# Side-chain swaps on a nanobody facing a cupin domain

The target was a Cupin_2 domain-containing protein from Hyphomicrobiales: MPQFGRDDPSYDIADLRDYDLPPEAPALAQGLFRFNGINLRHCVIENGATDWLRHVDSDALFQVLDGELLVDLRLPDDAGIRNIVVKAGQVISIHAGVEHRTYSHGRAVLLVMDALAA

The starting binder was a 126-residue nanobody: QVQLVESGGGLVQPGGSLRLSCAASGSDFSSKIMGWYRQAPGKQRELVAHILSDGLPIYADSVKGRFTISRDNAKNTVYLQMNSLKPEDTAVYYCNEFDPSAFDYGGYGGGGSDSWGQGTQVTVSS

Predicted starting complex, target first:
């Protein structure tokens, strides 16, 4: 686990460069710090996938630092699935209550933000 | 208690095909992400493919176009059809079950909550 900012209470700093994944892991997600009620996590994924998720009380924001993230949204009223490609340099905000899943073909490096409790 | 039992491994010539099966018990299979990993001698175990609960497949680059992962939720079984086999596909193949609701790594699998089979040997040799 990377170390940051522990010797100085004035600030937090984190390195967002790519990590080597542990053996057998399709992803590594690491909490960085909490800022104004927002959790910041750094994720490195390689052919990783969630399944369908919904956050009732929080938006979810994904900033793609390297690679590409695939995002599927399950639309209400049987309107089907929206497939979105989020490329390096782009950010997507998925609004609270929207059912989504995220996955990658190959390696992707992300900064992920939400206001979920603890 | 989750049990995963792999079968279908064996010895095959280059260019041949094998179909691996993994029977799961002791869990709600239809809600899980299933996967195949492999470990060659002297190498770390690596992902081969995942299949999400609704059948969406995700493949490692080295097997795209040659391998097909599928699942039969009525039989609690996940399959790996391996075509155009190469000597570098030689490995022990492991079935994996991941509960996406038990997130250690942002829901992407590979944490300590995964369940694993004992493996089946695939050998591709003349």
């Amino acid at each position: 686990m990377p170390q940051f900012g522990r010797d100085d209470p004035s600030y937090d700093i984190a390195d967002l460069r790519d990590y080597d994944l542990p053996p057998e892991a399709p992803a590594l997600a690491q909490g960085l710090f909490r800022f104004n009620g927002i959790n910041l996590r750094h994720c490195v994924i390689e052919n990783g996938a969630t399944d369908w998720l919904r956050h009732v009380d929080s938006d979810a924001l994904f900033q793609v630092l390297d690679g590409e993230l695939l995002v599927d949204l399950r639309l209400p009223d049987d309107a089907g699935i929206r497939n979105i490609v989020v490329k390096a340099g782009q950010v997507i905000s998925i609004h609270a209550g929207v059912e989504h899943r995220t996955y990658s073909h190959g390696r992707a490096v992300l900064l992920v933000m939400d206001a979920l409790a603890a | 208690q989750v049990q995963l039992v792999e079968s279908g491994g064996g010895l095959v010539q280059p260019g041949g095909s094998l179909r691996l099966s993994c029977a799961a018990s002791g869990s709600d299979f239809s809600s899980k992400i299933m996967g195949w990993y492999r470990q060659a001698p002297g190498k770390q175990r690596e992902l081969v493919a995942h299949i999400l609960s609704d059948g969406l497949p995700i493949y490692a680059d080295s097997v795209k176009g040659r391998f097909t992962i599928s699942r039969d939720n009525a039989k609690n079984t996940v399959y790996l059809q391996m075509n155009s086999l190469k000597p570098e596909d030689t490995a022990v193949y492991y079935c994996n079950e991941f509960d996406p609701s038990a997130f250690d790594y942002g829901g992407y699998g590979g944490g300590g909550s995964d369940s694993w089979g004992q493996g089946t040997q695939v050998t591709v040799s003349s």

Every structure and binding effect described here was computed, and none was measured. Numbering runs sequentially along each chain, without an antibody scheme.

## The site

The starting model covered two neighboring stretches of the target, Pro23 to Ala27 and Ile45 to Leu53, along with Arg101 to His105. The binder's framework Arg45 formed a salt bridge with target Glu24, and its CDR2 Asp54 formed another with target Arg101. CDR3 supplied further contacts. Each design was built on the best so far, called the working design, and compared with it.

## CDR3 and the CDR2 turn

Y108N presumably made the binder far inferior to the starting design. In CDR3, Tyr108 had nestled among target Ala27, Ile45, Gly48, Ala49 and Thr50 and hydrogen-bonded to Thr102. With asparagine, no reliable pose emerged, probably because a small amide cannot cover the same surface. Tyrosine stayed.

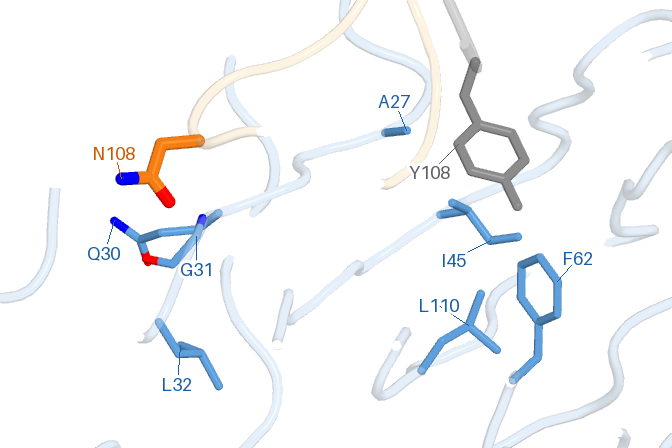
Y108N laid onto the earlier pose near target Ala27, Ile45 and Phe62, with the old side chain gray, the new one orange and target residues blue. The close-ups each come from a single predicted structure, whose polar contacts are dashed; some don't hold up in repeat predictions, and the text doesn't count them.

S53P with G110K was predicted to hinder binding severely. CDR2's Ser53 had hydrogen-bonded to target Asp51 through backbone and side chain, while CDR3's Gly110 had grazed target Glu24 to Pro26. The variant could not be placed with confidence and was dropped. Proline lacks serine's hydrogen-bond donors and lysine needs room, so either could have been responsible.

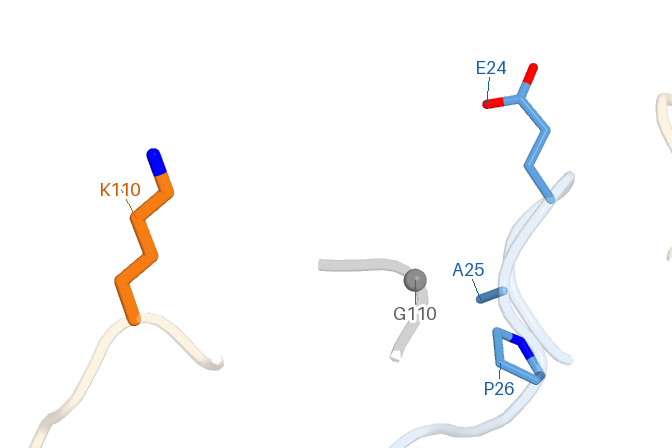
G110K laid onto the earlier pose beside target Glu24, Ala25 and Pro26.

Adding F103Y and Y105L to CDR3 was expected to make binding tighter. The binder's ring at 103 moved from target Leu53 to Ala27 and Ala49, while position 105 still only brushed target Ala29. Framework Glu46 and Leu47 gained contacts with target Pro23, though some at Asp51 and His105 disappeared. The gain may have come from this resettling, and neither swap could take sole credit. Both entered the working design.

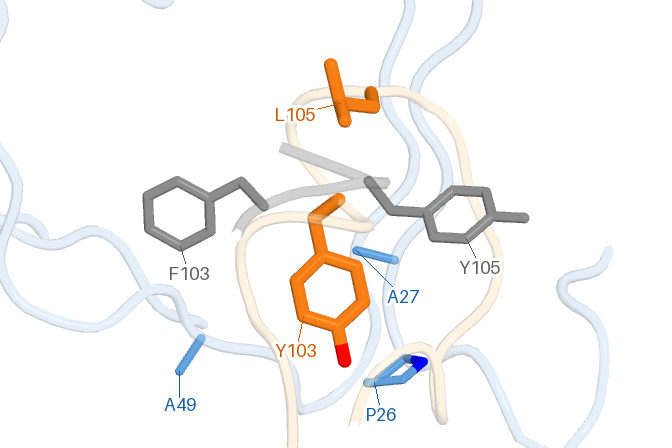
F103Y and Y105L near target Pro26, Ala27 and Ala49, with the old binder laid onto the new pose.

Judged against the working design, the P100S variant's predicted hold was firmer, and it was kept. CDR3's Pro100 had skimmed target Thr50 and Asp51, and serine was similarly light against Ala49 and Asp51. These contacts did not explain the gain, though removing proline's ring may have relaxed the loop.

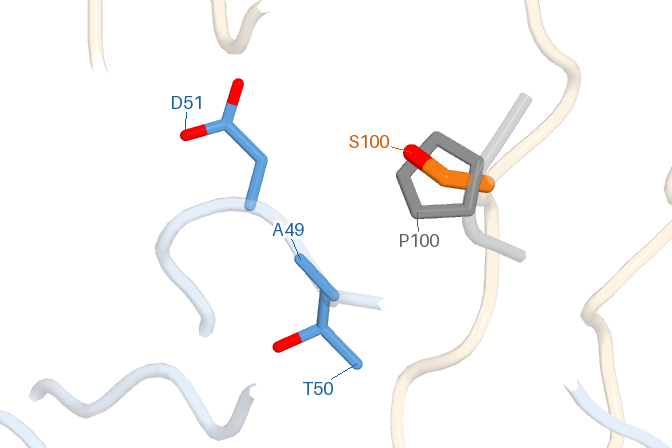
P100S beside target Ala49, Thr50 and Asp51.

## Position 52 and the CDR3 loop

When L52G was modeled, the complex was greatly destabilized. CDR2's Leu52 had rested on target Ala49, and glycine left no credible pose. Losing the side chain probably removed hydrophobic cover and loosened the backbone. Leucine stayed.

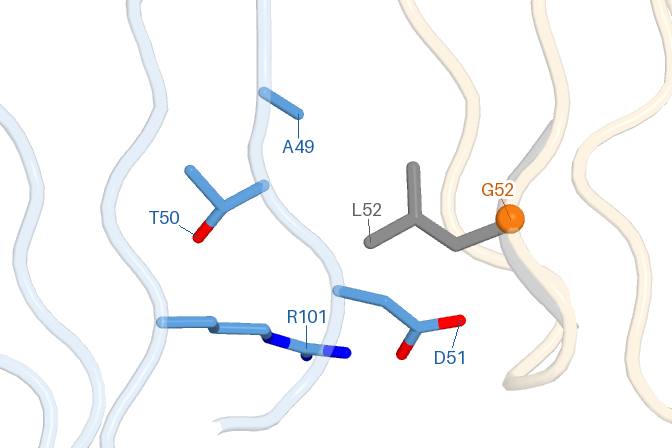
L52G laid onto the earlier pose near target Ala49, Asp51 and Arg101.

With D104Y, the binder likely ranked alongside the working design. CDR3's Asp104 had formed a salt bridge with target Arg41. Tyrosine traded that for a backbone hydrogen bond to the same residue and contacts with target Thr50, Leu53 and Phe62. The new packing perhaps just offset the lost charge pair, and the swap was not kept.

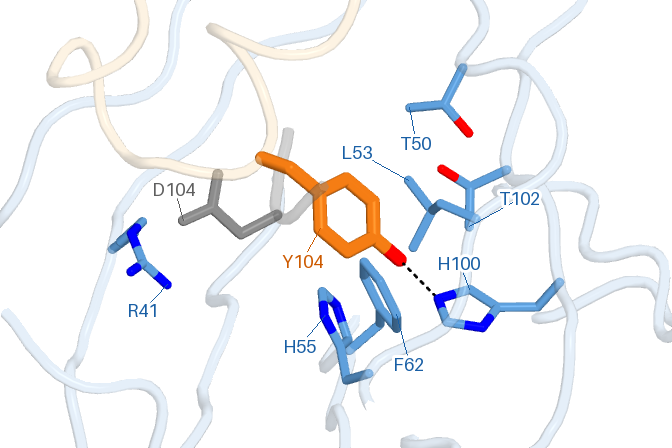
D104Y among target Arg41, Thr50, Leu53 and Phe62.

For binding the target, L52K with G111R presumably left the binder far inferior. The binder's Leu52 had lain against target Ala49, whereas CDR3's Gly111 had no consistent partner. The pair yielded no dependable pose and was discarded. Lysine near target Arg101 might have been repelled, but the added arginine could also have disturbed CDR3.

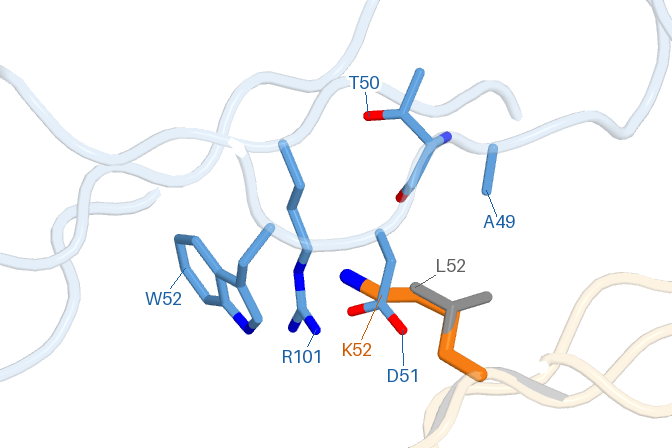
L52K laid onto the earlier pose near target Ala49, Asp51 and Arg101.

L52F with F98L came out roughly binding-neutral in the model. The binder's Phe52 kept target Ala49 and reached Arg101 and Tyr103, although binder Leu56 lost Arg101. In CDR3, Phe98 had sat against target Pro26, which leucine only grazed. A gain and a loss may have canceled, and neither swap was adopted.

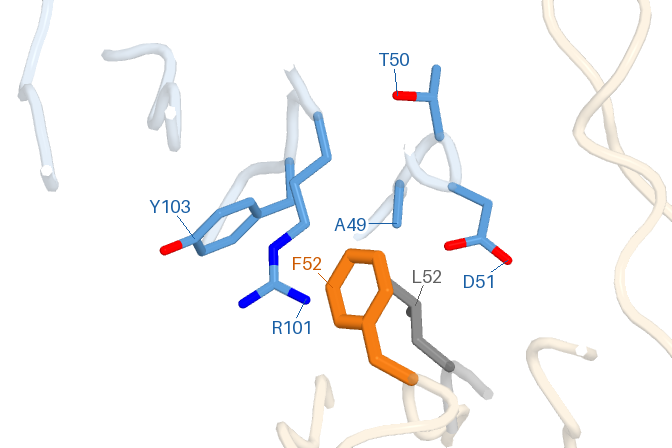
L52F facing target Ala49, Arg101 and Tyr103.

Pairing L52F with G107R was expected to tighten binding. The binder's Phe52 again spanned target Ala49, Arg101 and Tyr103, a surface that should suit a flat ring. In CDR3, Arg107 brushed target Ala27 to Ala29, where glycine had made no lasting contact. Binder Phe98, retained this time, also reached Ala49, and Arg45 added a backbone hydrogen bond to target Glu24. The credit could not be divided, and both swaps joined the working design.

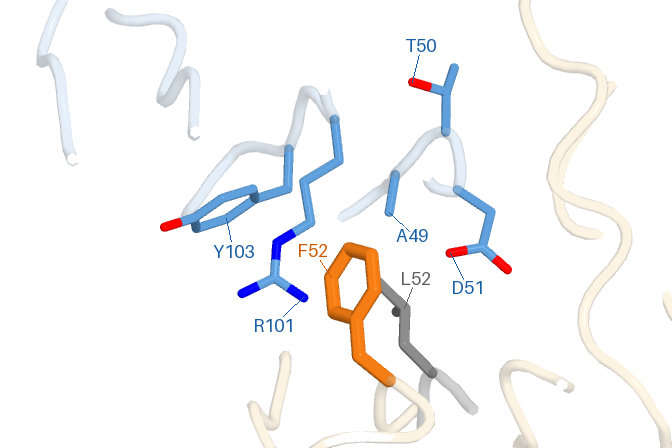
L52F with target Ala49, Thr50, Asp51, Arg101 and Tyr103.

## The loops and the target's Pro22 to Gly31 stretch

Against this working design, the variant with I33Y and Y108T had a much looser predicted hold. By now, binder Tyr108 lay on target Pro22, Ala25 and Leu28, whereas threonine only skimmed Arg41. CDR1's position 33 moved from target Asp51 to Ala49. The pose shifted and the salt bridge to target Glu24 broke. Losing the ring at 108 was a plausible cause, though not isolated here, and both swaps were dropped.

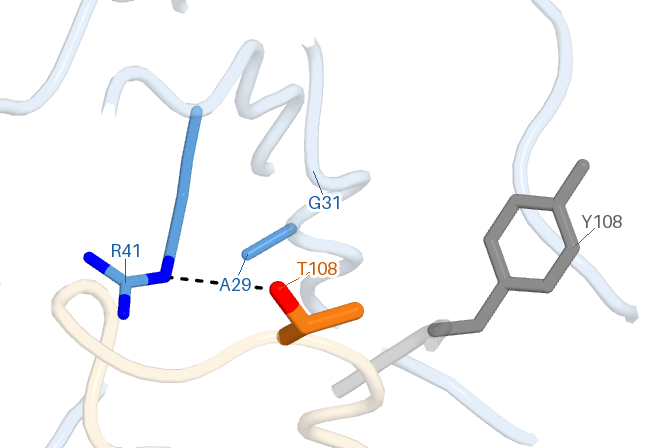
Y108T near target Ala29, Gly31 and Arg41, with the old binder laid onto the new pose.

Modeling F52M destabilized the complex. Methionine reached the same target residues, Ala49, Arg101 and Tyr103, so its own contacts did not explain the decline. Elsewhere, binder Phe98 left target Ala49, and binder Ala102 lost its backbone hydrogen bond to Ala29. A rigid ring may have supported the neighboring loop better than a flexible chain. Phenylalanine stayed.

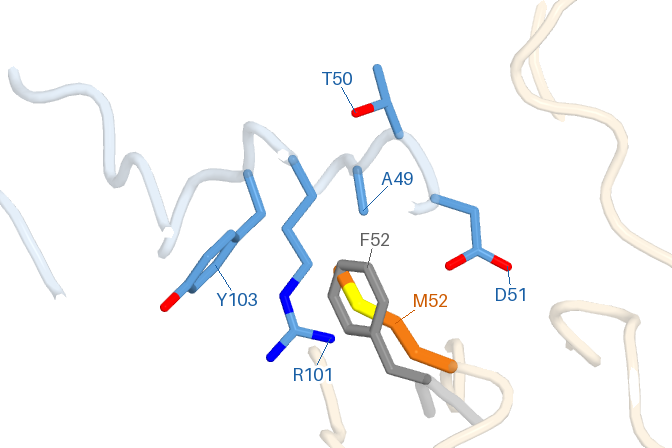
F52M facing target Ala49, Arg101 and Tyr103.

With G110Y, the binder likely ranked below the working design. CDR3's Gly110 had passed lightly over target Glu24 to Pro26. Tyrosine settled against Ala25, but the pose shifted, separating binder Leu47, His50 and Phe98 from target Glu24, Gly48 and Pro26, respectively. There was apparently too little room for a ring, and glycine was retained.

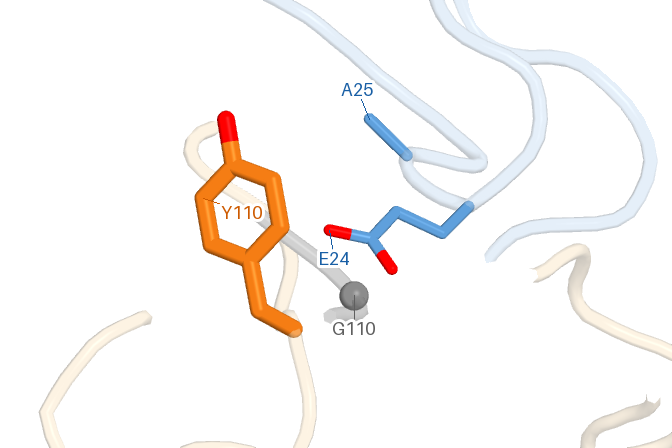
G110Y beside target Glu24 and Ala25, with the old binder laid onto the new pose.

L105Y with Y108N presumably produced a far inferior binder. In CDR3, Leu105 had by then come to fit against target Gly31 and Arg41, while tyrosine merely brushed Ala29 and Arg41. Asn108 found no regular partner, leaving Tyr108's hydrophobic patch behind. Binder Asp61 and Ala102 also lost hydrogen bonds to target Asn47 and Ala29. The pair was rejected.

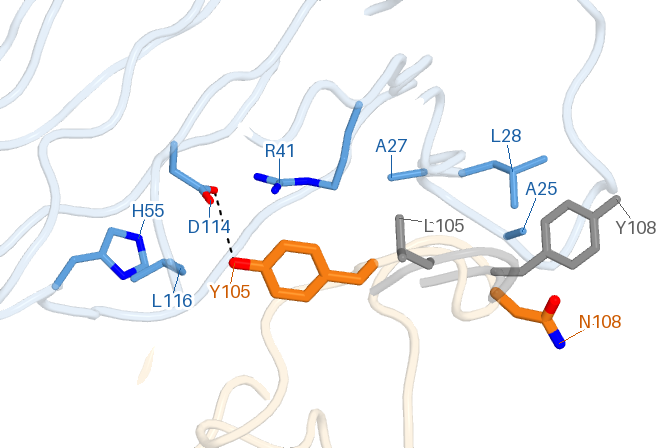
L105Y and Y108N near target Ala25, Ala27, Leu28 and Arg41.

L56M with F98R was predicted to hinder binding badly. In CDR2, Met56 kept leucine's contact with target Tyr103 and added Arg101. In CDR3, Arg98 exchanged phenylalanine's packing against target Pro26 and Ala49 for a hydrogen bond to the Ala49 backbone. The pose moved, breaking framework contacts with target Pro23 and Glu24. A charge on that nonpolar patch was the likelier cause, though not tested alone. Neither swap was kept.

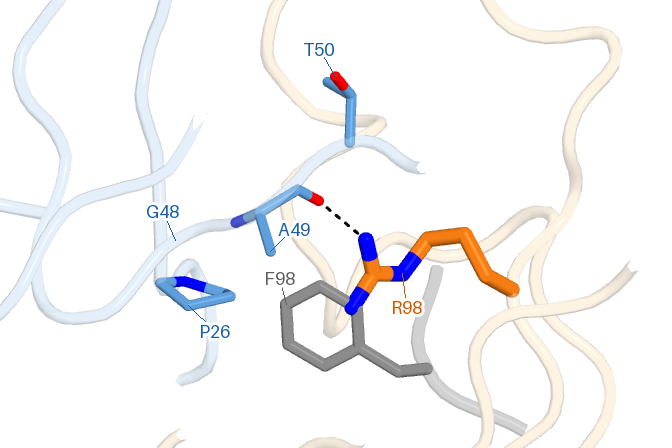
F98R beside target Pro26, Gly48, Ala49 and Thr50.

Adding Y108N alone to the working design was expected to weaken binding. The binder again gave up tyrosine's contacts with target Pro22, Ala25 and Leu28, and its Ala102 lost the hydrogen bond to Ala29. The decline was smaller than with L105Y included, suggesting that leucine at 105 mattered too. Tyr108 stayed.

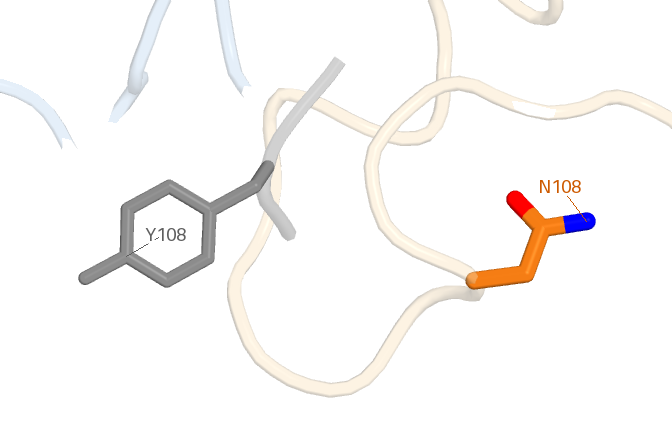
Y108N with the old binder laid onto the new pose and no target residue close enough to draw.

## CDR2 beside the target's Asn47

The H50Y variant's modeled hold was far looser than the working design's. Binder His50 had hydrogen-bonded to the backbone of target Asn47 and leaned on Gly48. Tyrosine met Ala49 instead, and the pose shifted, gaining contacts at target Asp51 but losing framework links to Pro23 and Glu24. The longer side chain probably could not reproduce histidine's geometry, so His50 remained.

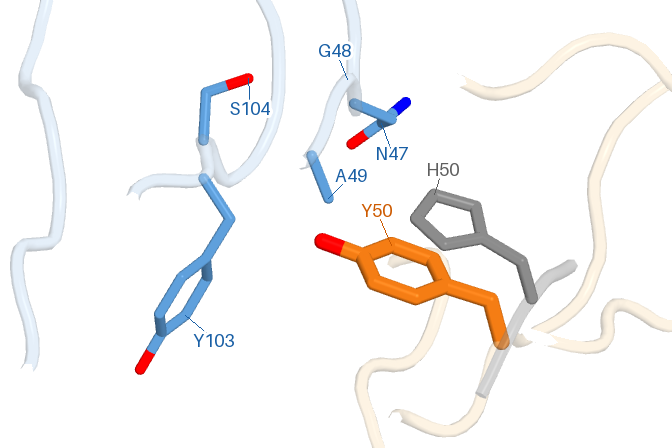
H50Y near target Asn47, Gly48 and Ala49.

When I58V and G109K were modeled together, the complex was strongly destabilized. CDR2's Val58 preserved isoleucine's contacts with target Asn47 and Tyr103. In CDR3, however, Gly109 had formed a backbone hydrogen bond with target Ala27, and lysine made no sustained contact. Framework bonds to target Pro23 and Glu24 also vanished. This pointed toward the lysine without proving it, and both swaps were dropped.

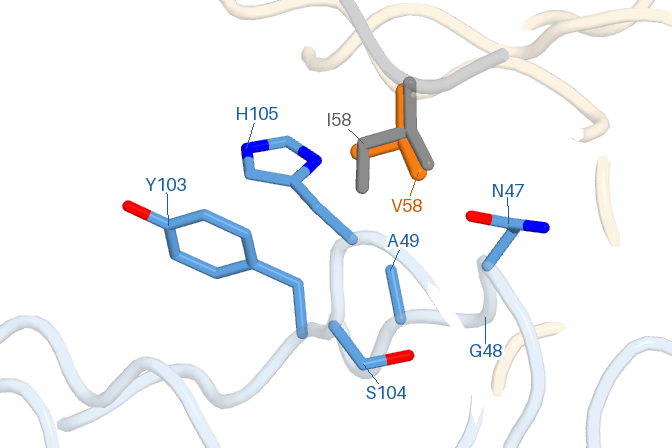
I58V near target Asn47, Tyr103 and His105.

## What this target wants

The best design carried L52F, P100S, F103Y, Y105L and G107R. It had a confidently modeled interface and was predicted to bind far better than the start.

Its sequence was: QVQLVESGGGLVQPGGSLRLSCAASGSDFSSKIMGWYRQAPGKQRELVAHIFSDGLPIYADSVKGRFTISRDNAKNTVYLQMNSLKPEDTAVYYCNEFDSSAYDLGRYGGGGSDSWGQGTQVTVSS

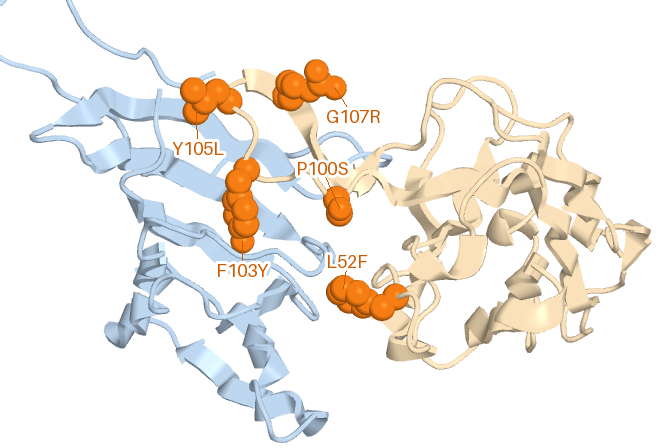
The whole final complex, with the target pale blue, the binder pale orange and side chains that differ from the start as orange spheres.

The predictions favored aromatic side chains on the target's nonpolar patches. Binder Tyr108 covered Pro22, Ala25 and Leu28, Phe98 covered Pro26 and Ala49, and Phe52 spanned Ala49, Arg101 and Tyr103. The binder's own Tyr103 ended up among target Ala29, Cys43, Thr50, Phe62 and Val112, hydrogen-bonding to Thr102. Leucine appeared preferable to tyrosine at binder position 105, and serine to proline at 100.

The favored model also relied on polar anchors: binder His50 at the target's Asn47 backbone, Arg45 at Glu24 and Asp54 at Arg101. CDR3 formed backbone hydrogen bonds with target Glu24, Ala27 and Ala29, and glycine looked safest at binder positions 109 to 111.

The predictions argued against shrinking binder position 108, replacing Phe52 with glycine-sized or flexible side chains, and putting tyrosine at 50 or 110. Positive charges at 52, 98 or 109 to 111 also looked risky, although each was tried only alongside another swap. Added contacts seldom paid off when the framework lost its place on target Pro23 and Glu24.